Designing a minibinder against a zinicin-like metallopeptidase

A leucine on a surface loop marks this site on a zinicin-like metallopeptidase from Actinomycetota. The starting minibinder, 76 residues forming a short strand and three helices, surrounds it with hydrophobic side chains. All structures and binding effects here are computed, not measured.

Target: MAIFGERARSRHGRGPRSNPRGVSSIHSMDRNRLFVDSAQDVMAYLMETRPDLMTGLRVDMALLPAGDIPLGGDGRWSISRPKRHVIVYRLPIERLTRLHKQDDWHRRNNIETTVIEAIADLLAMDPYDLAPGRYFPHA

Starting binder: MSNDSYFMSFSFIQEDYEEGELTPEEAEEKLEAFLRYIDRWIRDAEEDGDDEDDLEDLREEREGAKDFLREVRRSQ

Structure prediction before any mutation:
């Protein structure tokens, strides 16, 4: 498995500093779970089908961008090519599917296509070439 | 399901600071910018009547960032 958060375990929060999951409530867990599950499913797919491209590439998730780093995808992700690192942001990604009250399939597809696009941006390649059997941006 | 890759947003600033990639002044500037940004999100979410769980997540992020900002300021 080439993808994991190298900075993952340093957390700072209101409650116990040992809340490494970032999970707060059942309702929040459902949306966070859908987001995390969908992103991890795409990552597993890419690790299986494109291990040549995924070596040394890390994807992390967060609620919102922090700091003054450059953003891609209309604020939905950030990339660092020197570090081969992508961060995808849940609230920006889910904004339209929440506004339109989309079902779970469309919400998952929106997350998956966004993650593929973010990784394709890092790799400077066409997302259709990166994930030809998984990338359905107009579904 | 694993949440190992889903982090508090400010933690990326914190890790850069702890690794020596940011001076205390640079970390302070980034944290202040983030606090202004998240305050806008919270204000908009409250006005729009957004999901209370998302609002709770935003408030938790804000408090964590404030705590870390105080820590950075004390180190100076």
């Amino acid at each position: 498995m080439a993808i994991f958060g190298e900075r993952a375990r340093s957390r700072h929060g209101r409650g116990p500093r040992s809340n490494p999951r970032g999970v707060s409530s059942i309702h929040s867990m459902d949306r966070n779970r859908l987001f995390v599950d969908s992103a991890q499913d795409v990552m597993a797919y890419l690790m299986e089908t494109r291990p040549d491209l995924m070596t040394g590439l890390r994807v992390d998730m967060a609620l919102l961008p922090a700091g003054d780093i450059p953003l891609g995808g209309d604020g939905r992700w950030s990339i660092s090519r020197p570090k081969r690192h992508v961060i995808v942001y849940r609230l920006p990604i889910e904004r339209l599917t929440r506004l339109h009250k989309q079902d779970d399939w469309h919400r998952r597809n929106n997350i998956e296509t966004t993650v593929i696009e973010a990784i394709a941006d890092l790799l400077a390649m066409d997302p259709y070439d990166l994930a030809p059997g998984r990338y359905f941006p107009h579904a | 399901m694993s949440n190992d890759s889903y982090f508090m947003s400010f933690s990326f600033i914190q890790e850069d600071y702890e690794e020596g990639e940011l001076t205390p002044e640079e970390a302070e500037e980034k944290l202040e910018a983030f606090l202004r940004y998240i305050d806008r999100w919270i204000r908009d979410a409250e006005e729009d009547g957004d999901d209370e769980d998302d609002l709770e997540d935003l408030r938790e992020e804000r408090e964590g960032a404030k705590d870390f900002l105080r820590e950075v300021r004390r180190s100076q």

That leucine is target L64, and nearby the binder's strand pairs with the backbone of target M61. Each mutant is built on the running best and compared with it. Residues are the binder's unless introduced as the target's.

What does F7R+F10K+K30E+E61S do? F7 lies against target R11 and D60, K30 meets target G67, and the other two make glancing contact. The mutant scores far below the start. It docks differently, with S61 bonding to the backbone of target P65 and position 7 losing its strand pairing, a possible cause.

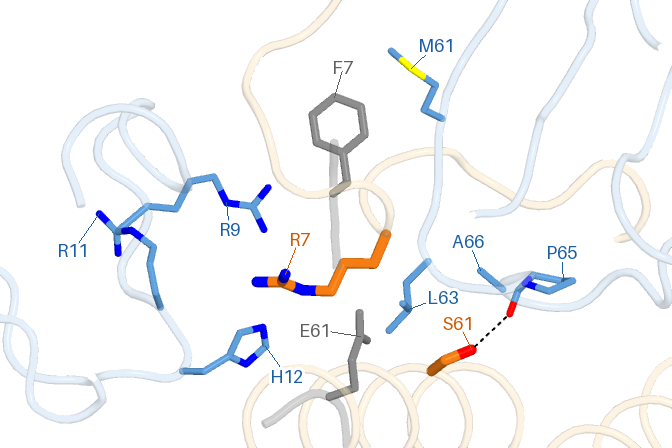
F7R and E61S near target R11, M61 and P65, with old side chains gray, new ones orange and target residues blue. Each close-up shows one of several predicted models, with close polar atoms joined by dashes; the text goes by what most predictions agree on, which may be fewer bonds.

How does Y6M+S9V fare? Y6 sits among target N32, V36, M61 and A62 and hydrogen-bonds to target N32 and R90, while S9 bonds to the backbone of target L64. The predicted loss is large. No reliable complex emerges, perhaps because a packed ring and a bonding hydroxyl vanish together.

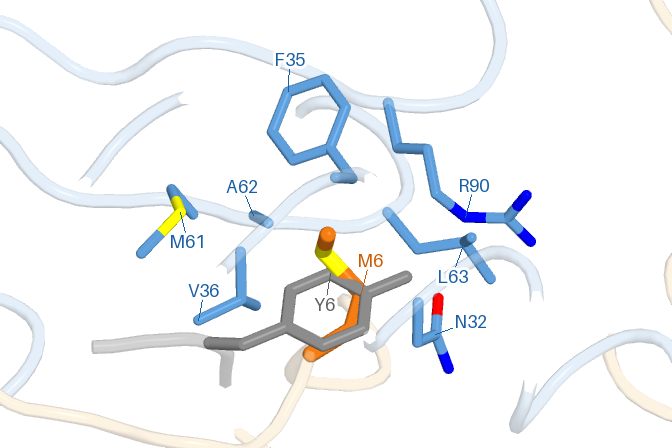
Y6M among target N32, V36, M61 and R90.

What about E21D+G64L, where E21 pairs with target K83 and G64 has no partner? It is predicted to weaken binding. The shorter aspartate seems unable to hold the lysine, and the binder shifts, costing Y6 and F12 some packing.

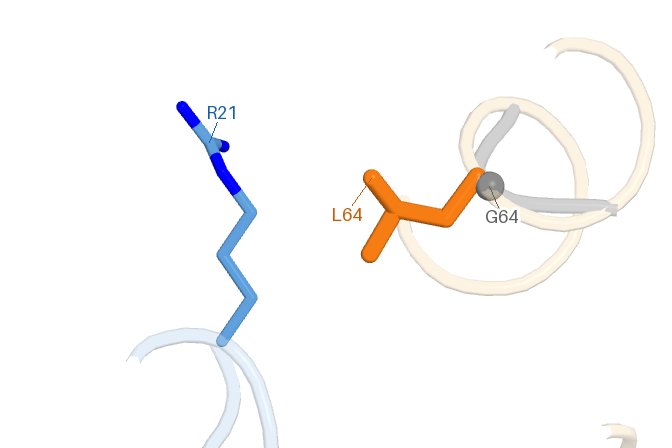
G64L near target R21, with the old binder overlaid on the new pose.

What follows from M1S+Y6F+F7R+D57E? M1 is free, Y6 and D57 both engage target R90, and F7 rests on target R11 and D60. This is a predicted gain and becomes the running best. F6 adds packing against target F35 and R90, R7 keeps the strand pairing and forms a salt bridge with target D60, and E57 also reaches target S28, N32 and L63. Better hydrophobic fit and charge pairing may both contribute, though no edit is isolated.

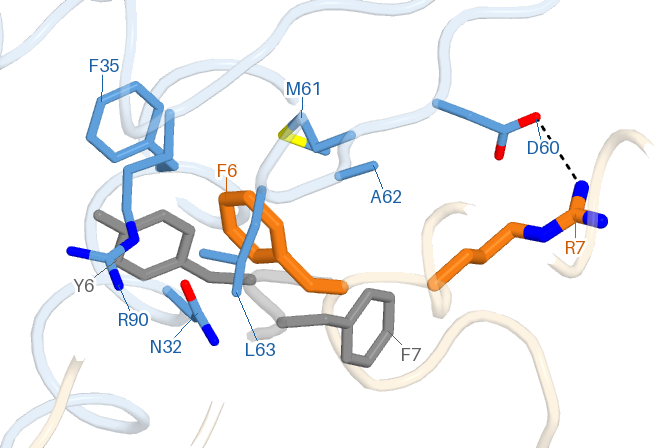
Y6F and F7R beside target F35, D60, M61 and R90.

Does D4E+F34W matter, with D4 unengaged and F34 lying on target P65 and A66? It scores level with the running best and is not kept. E4 reaches target Q40, M43 and V59, and W34 bonds to the backbone of target P65, but E57 loses its bridge to target R90, possibly offsetting them.

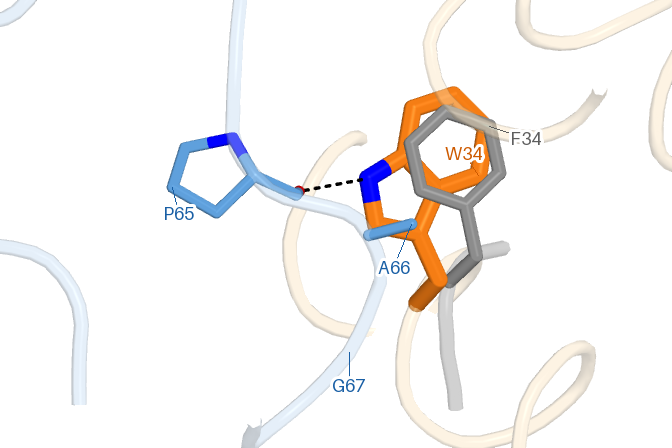
F34W beside target P65, A66 and G67.

What happens with F6N+F34V+W41Y+D53T? F6 fills the pocket by target F35, F34 and W41 cover the loop around target L64, and D53 meets target H27 and S28. The mutant is far less likely to bind, by the model. It cannot be placed reliably, plausibly because three aromatic side chains shrink at once.

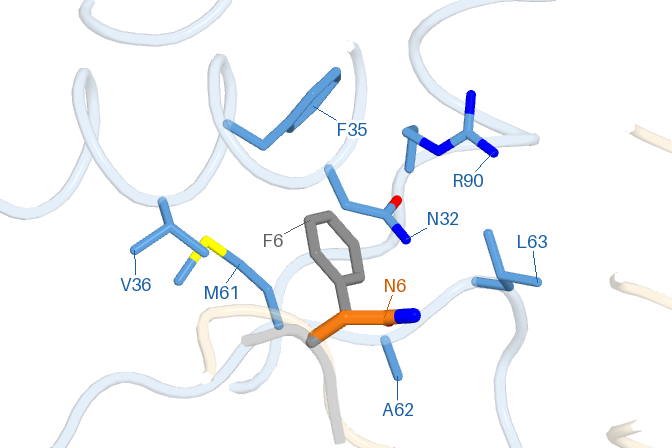
F6N, overlaid on the earlier pose, among target F35, V36 and M61.

And D51G+E56R, where D51 pairs with target R31 and E56 has no lasting contact? The pair is predicted to be harmless but is not carried forward. Neither new residue holds the target, suggesting that the D51 bridge is dispensable.

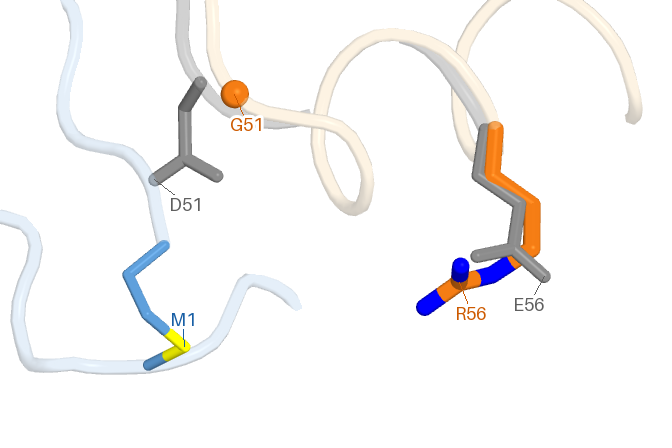
D51G and E56R with target M1, the old binder overlaid on the new pose.

What does N3H+D4P bring, given that N3 only grazes target D60 and D4 is free? It is predicted to strengthen binding and becomes the running best. H3 stays marginal, but P4 nestles against target A39, Q40 and M43, and S5 bonds to target D60 and M61. Proline may stiffen the entry to the strand while covering the target helix.

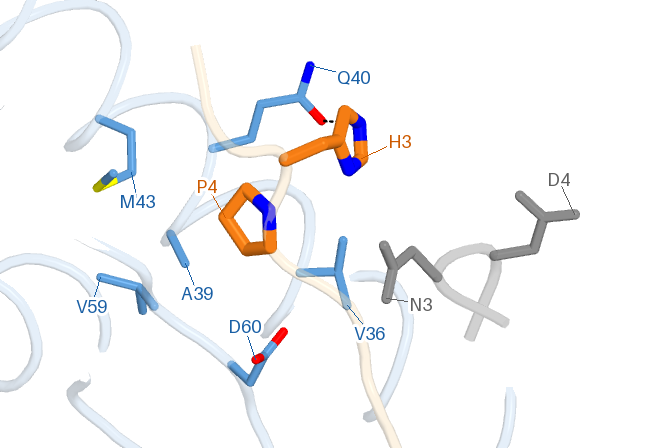
D4P and N3H near target A39, Q40, M43 and D60, the old binder overlaid on the new pose.

How does S5D+S9D+D53T+E57G compare? S5 and S9 bond to target D60 and L64 respectively, D53 is now free, and E57 pairs with target R90. It scores far below the running best. No dependable structure results, but repulsion between D5 and target D60, or a buried charge at position 9, could be responsible.

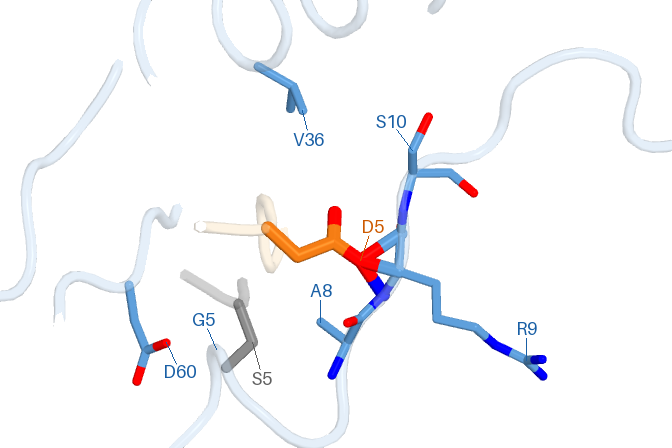
S5D near target R9, V36 and D60.

What comes of S1Q+P4S+A33S+W41Y? S1 touches target M47, P4 the same helix, A33 target G67, and W41 target L64, L91 and R95. The result is a predicted loss. Q1 and S33 make no stable contact, S4 meets only target V59, and Y41 misses target R95, so thinner packing is the likely cause.

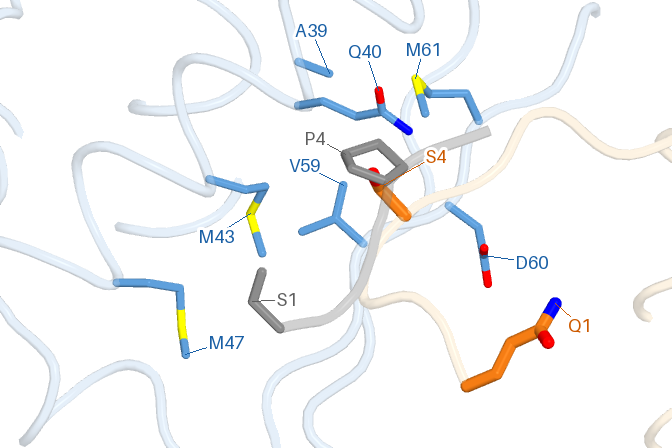
P4S and S1Q near target Q40, M43, M47 and V59.

What about P4Y+R7I+F12V+E15W? P4 lies on the target helix, R7 and E15 pair with target D60 and R58, and F12 covers target D60, H85 and I87. The set is predicted to be very harmful. Y4, I7 and W15 all find packing, but V12 scarcely reaches target I87, both salt bridges go and the binder shifts. These costs may add up.

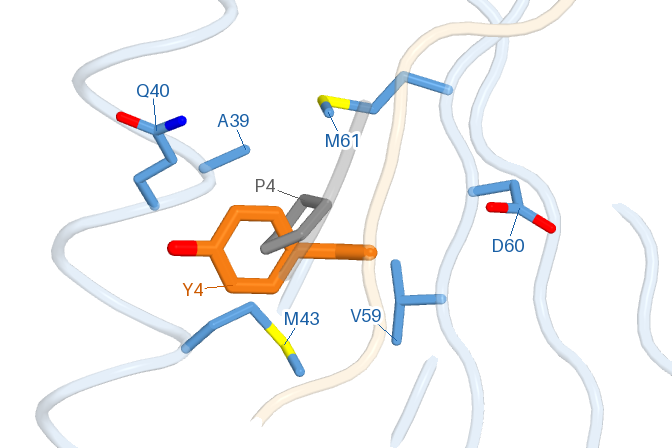
P4Y beside target Q40, M43 and V59.

Does E15D+K30A change anything, when E15 pairs with target R58 and K30 only brushes the loop at target G67? Predicted binding is about unchanged, and the running best stands. The bridges from positions 15 and 7 both disappear, so neither seems essential.

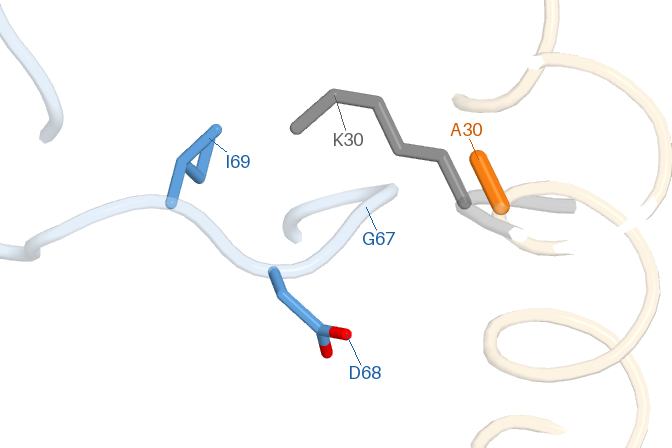
K30A near target G67, D68 and I69.

What does F12D+I38K do, with F12 on the strands at target H85 and I87, and I38 on target L64? It is predicted to weaken binding greatly. Both new residues hardly reach their partners, and charges probably suit these sheltered positions poorly because they must shed water.

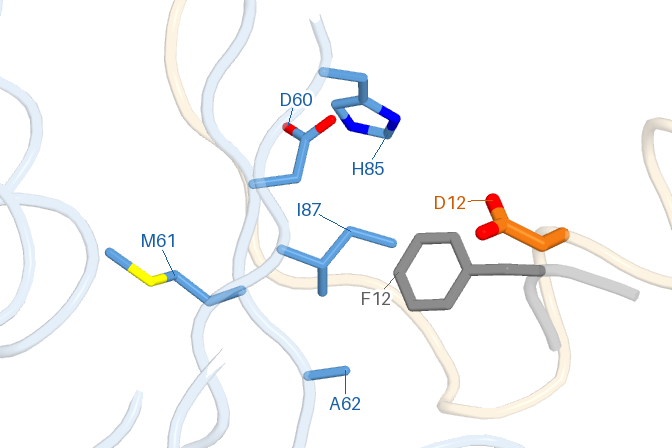
F12D facing target D60, H85 and I87.

How does Y37R+D54L fare, where Y37 rests on target L64 and P65 and D54 pairs with target R31? It scores alongside the running best and is set aside. R37 bonds to the backbone of target P65 and G67, and L54 meets target L91, apparently an even trade.

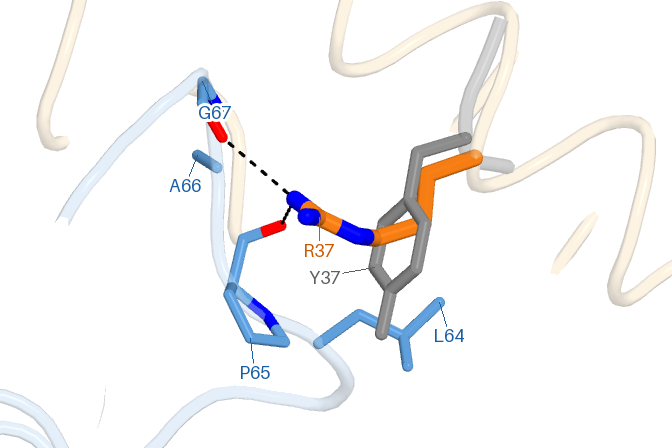
Y37R beside target L64, P65 and G67.

And S1H+F12Q, with S1 on target M47 and F12 across target D60, H85 and I87? These edits are predicted to be harmless, though they are not kept. H1 retains its neighbor and Q12 still lies against target I87, so position 12 appears not to require a ring.

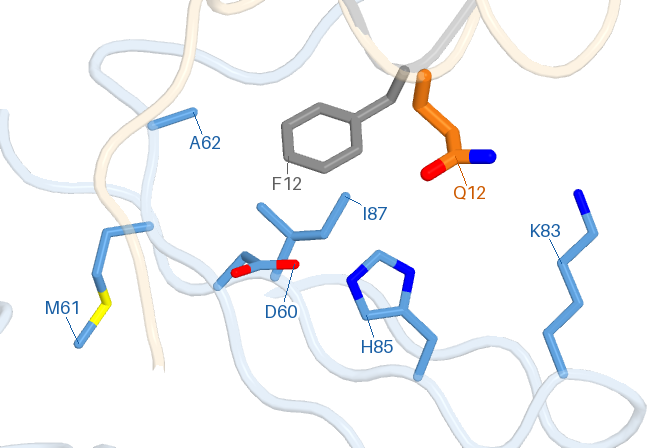
F12Q facing target D60, H85 and I87.

What follows from P4S+F6Y+F12Y+D53E? P4 covers target M43, F6 fills its pocket, F12 lies over target I87, and D53 is free. The predicted loss is large. S4 leaves the target helix, Y6 bonds to target R90, Y12 loses target D60, and E53 approaches the like charge of target D30. Changing positions 4 and 6, both part of earlier gains, may explain much of this.

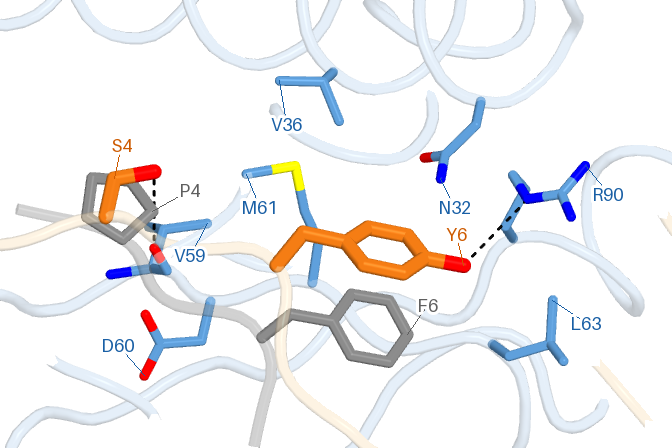
F6Y and P4S near target N32, V59, M61 and R90.

What happens with D16W+A33L+D54Y+E57D? The three acids pair with target K83, R31 and R90 respectively, and A33 touches target G67. By the model, this mutant is less likely to bind. D57 keeps its bridge, but new packing on target I69, D68 and L91 apparently fails to repay the other changes, including the lost D16 bridge.

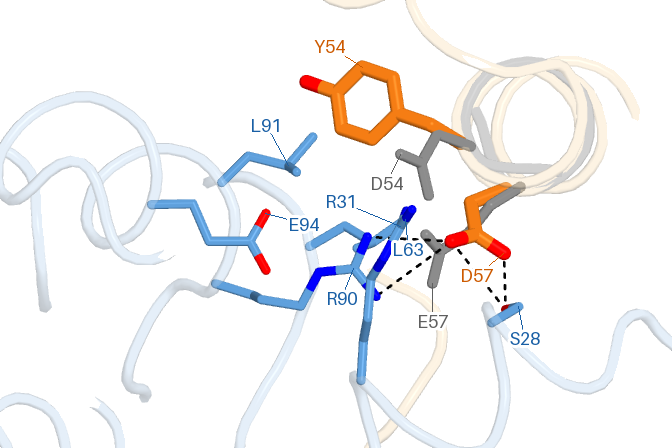
E57D and D54Y near target S28, R31, R90 and L91, the old binder overlaid on the new pose.

What about S9L+E15Y, where S9 bonds to the backbone of target L64 and E15 pairs with target R58? It scores far below the running best and has no trustworthy placement. Since the E15 bridge was expendable earlier, leucine crowding the serine's space is the likelier cause.

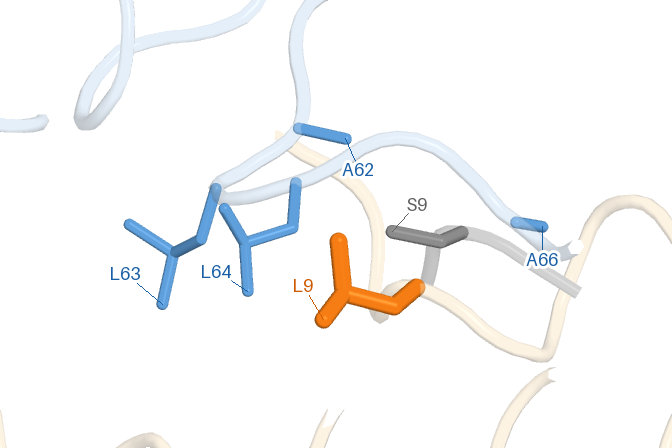
S9L beside target A62, L63, L64 and A66.

How does S9K+Y37F compare, with S9 holding that same backbone and Y37 on target L64 and P65? It is predicted to be very harmful. F37 keeps its packing, while K9 trades the backbone bond for contacts with target P65, A66 and Y89, and I13 loses target A66. This again points to position 9.

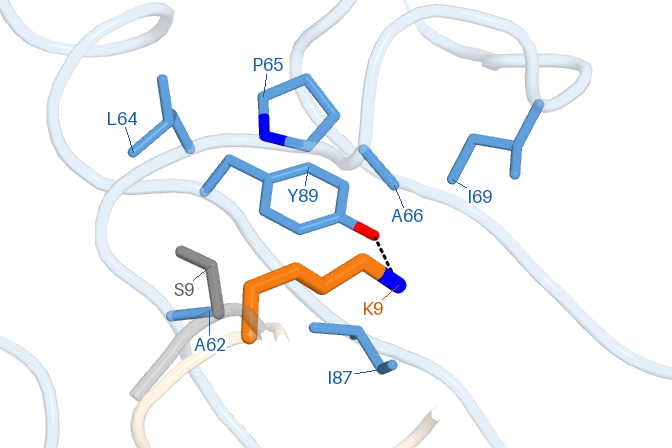
S9K among target L64, P65, A66 and Y89.

The best design overall carries M1S+N3H+D4P+Y6F+F7R+D57E and scores far above the start, with a confidently modelled interface.

Final binder: SSHPSFRMSFSFIQEDYEEGELTPEEAEEKLEAFLRYIDRWIRDAEEDGDDEDDLEELREEREGAKDFLREVRRSQ

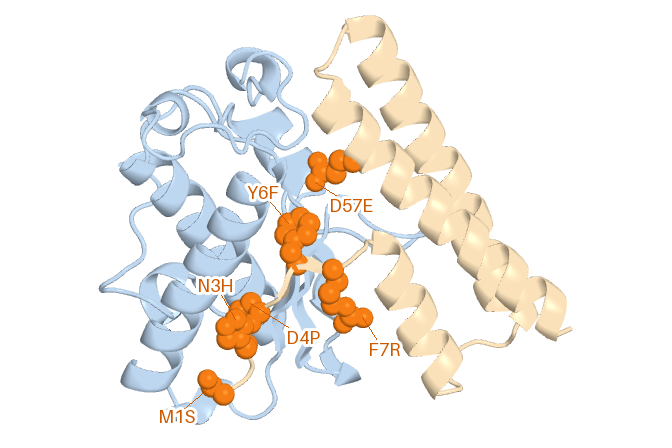
The final complex, with the target pale blue, the binder pale orange and side chains that differ from the start as orange spheres.

The predictions favor a binder whose strand pairs with target M61, with proline at position 4 against the target helix and phenylalanine at 6 in the pocket by target F35. They favor a small serine at 9 to bond with the backbone of target L64, and large hydrophobic residues at 34, 38 and 41 around that loop. Position 12 accepts phenylalanine or glutamine against target I87, while acids at 16, 21 and 57 complement target K83 and R90. The salt bridges from positions 7, 15, 51 and 54 seem optional.

The predictions disfavor bulk or charge at 9, charges at 12 and 38, an acid at 5 beside target D60, and smaller side chains at the aromatic anchors. Because every mutant combines edits, each of these preferences remains an inference.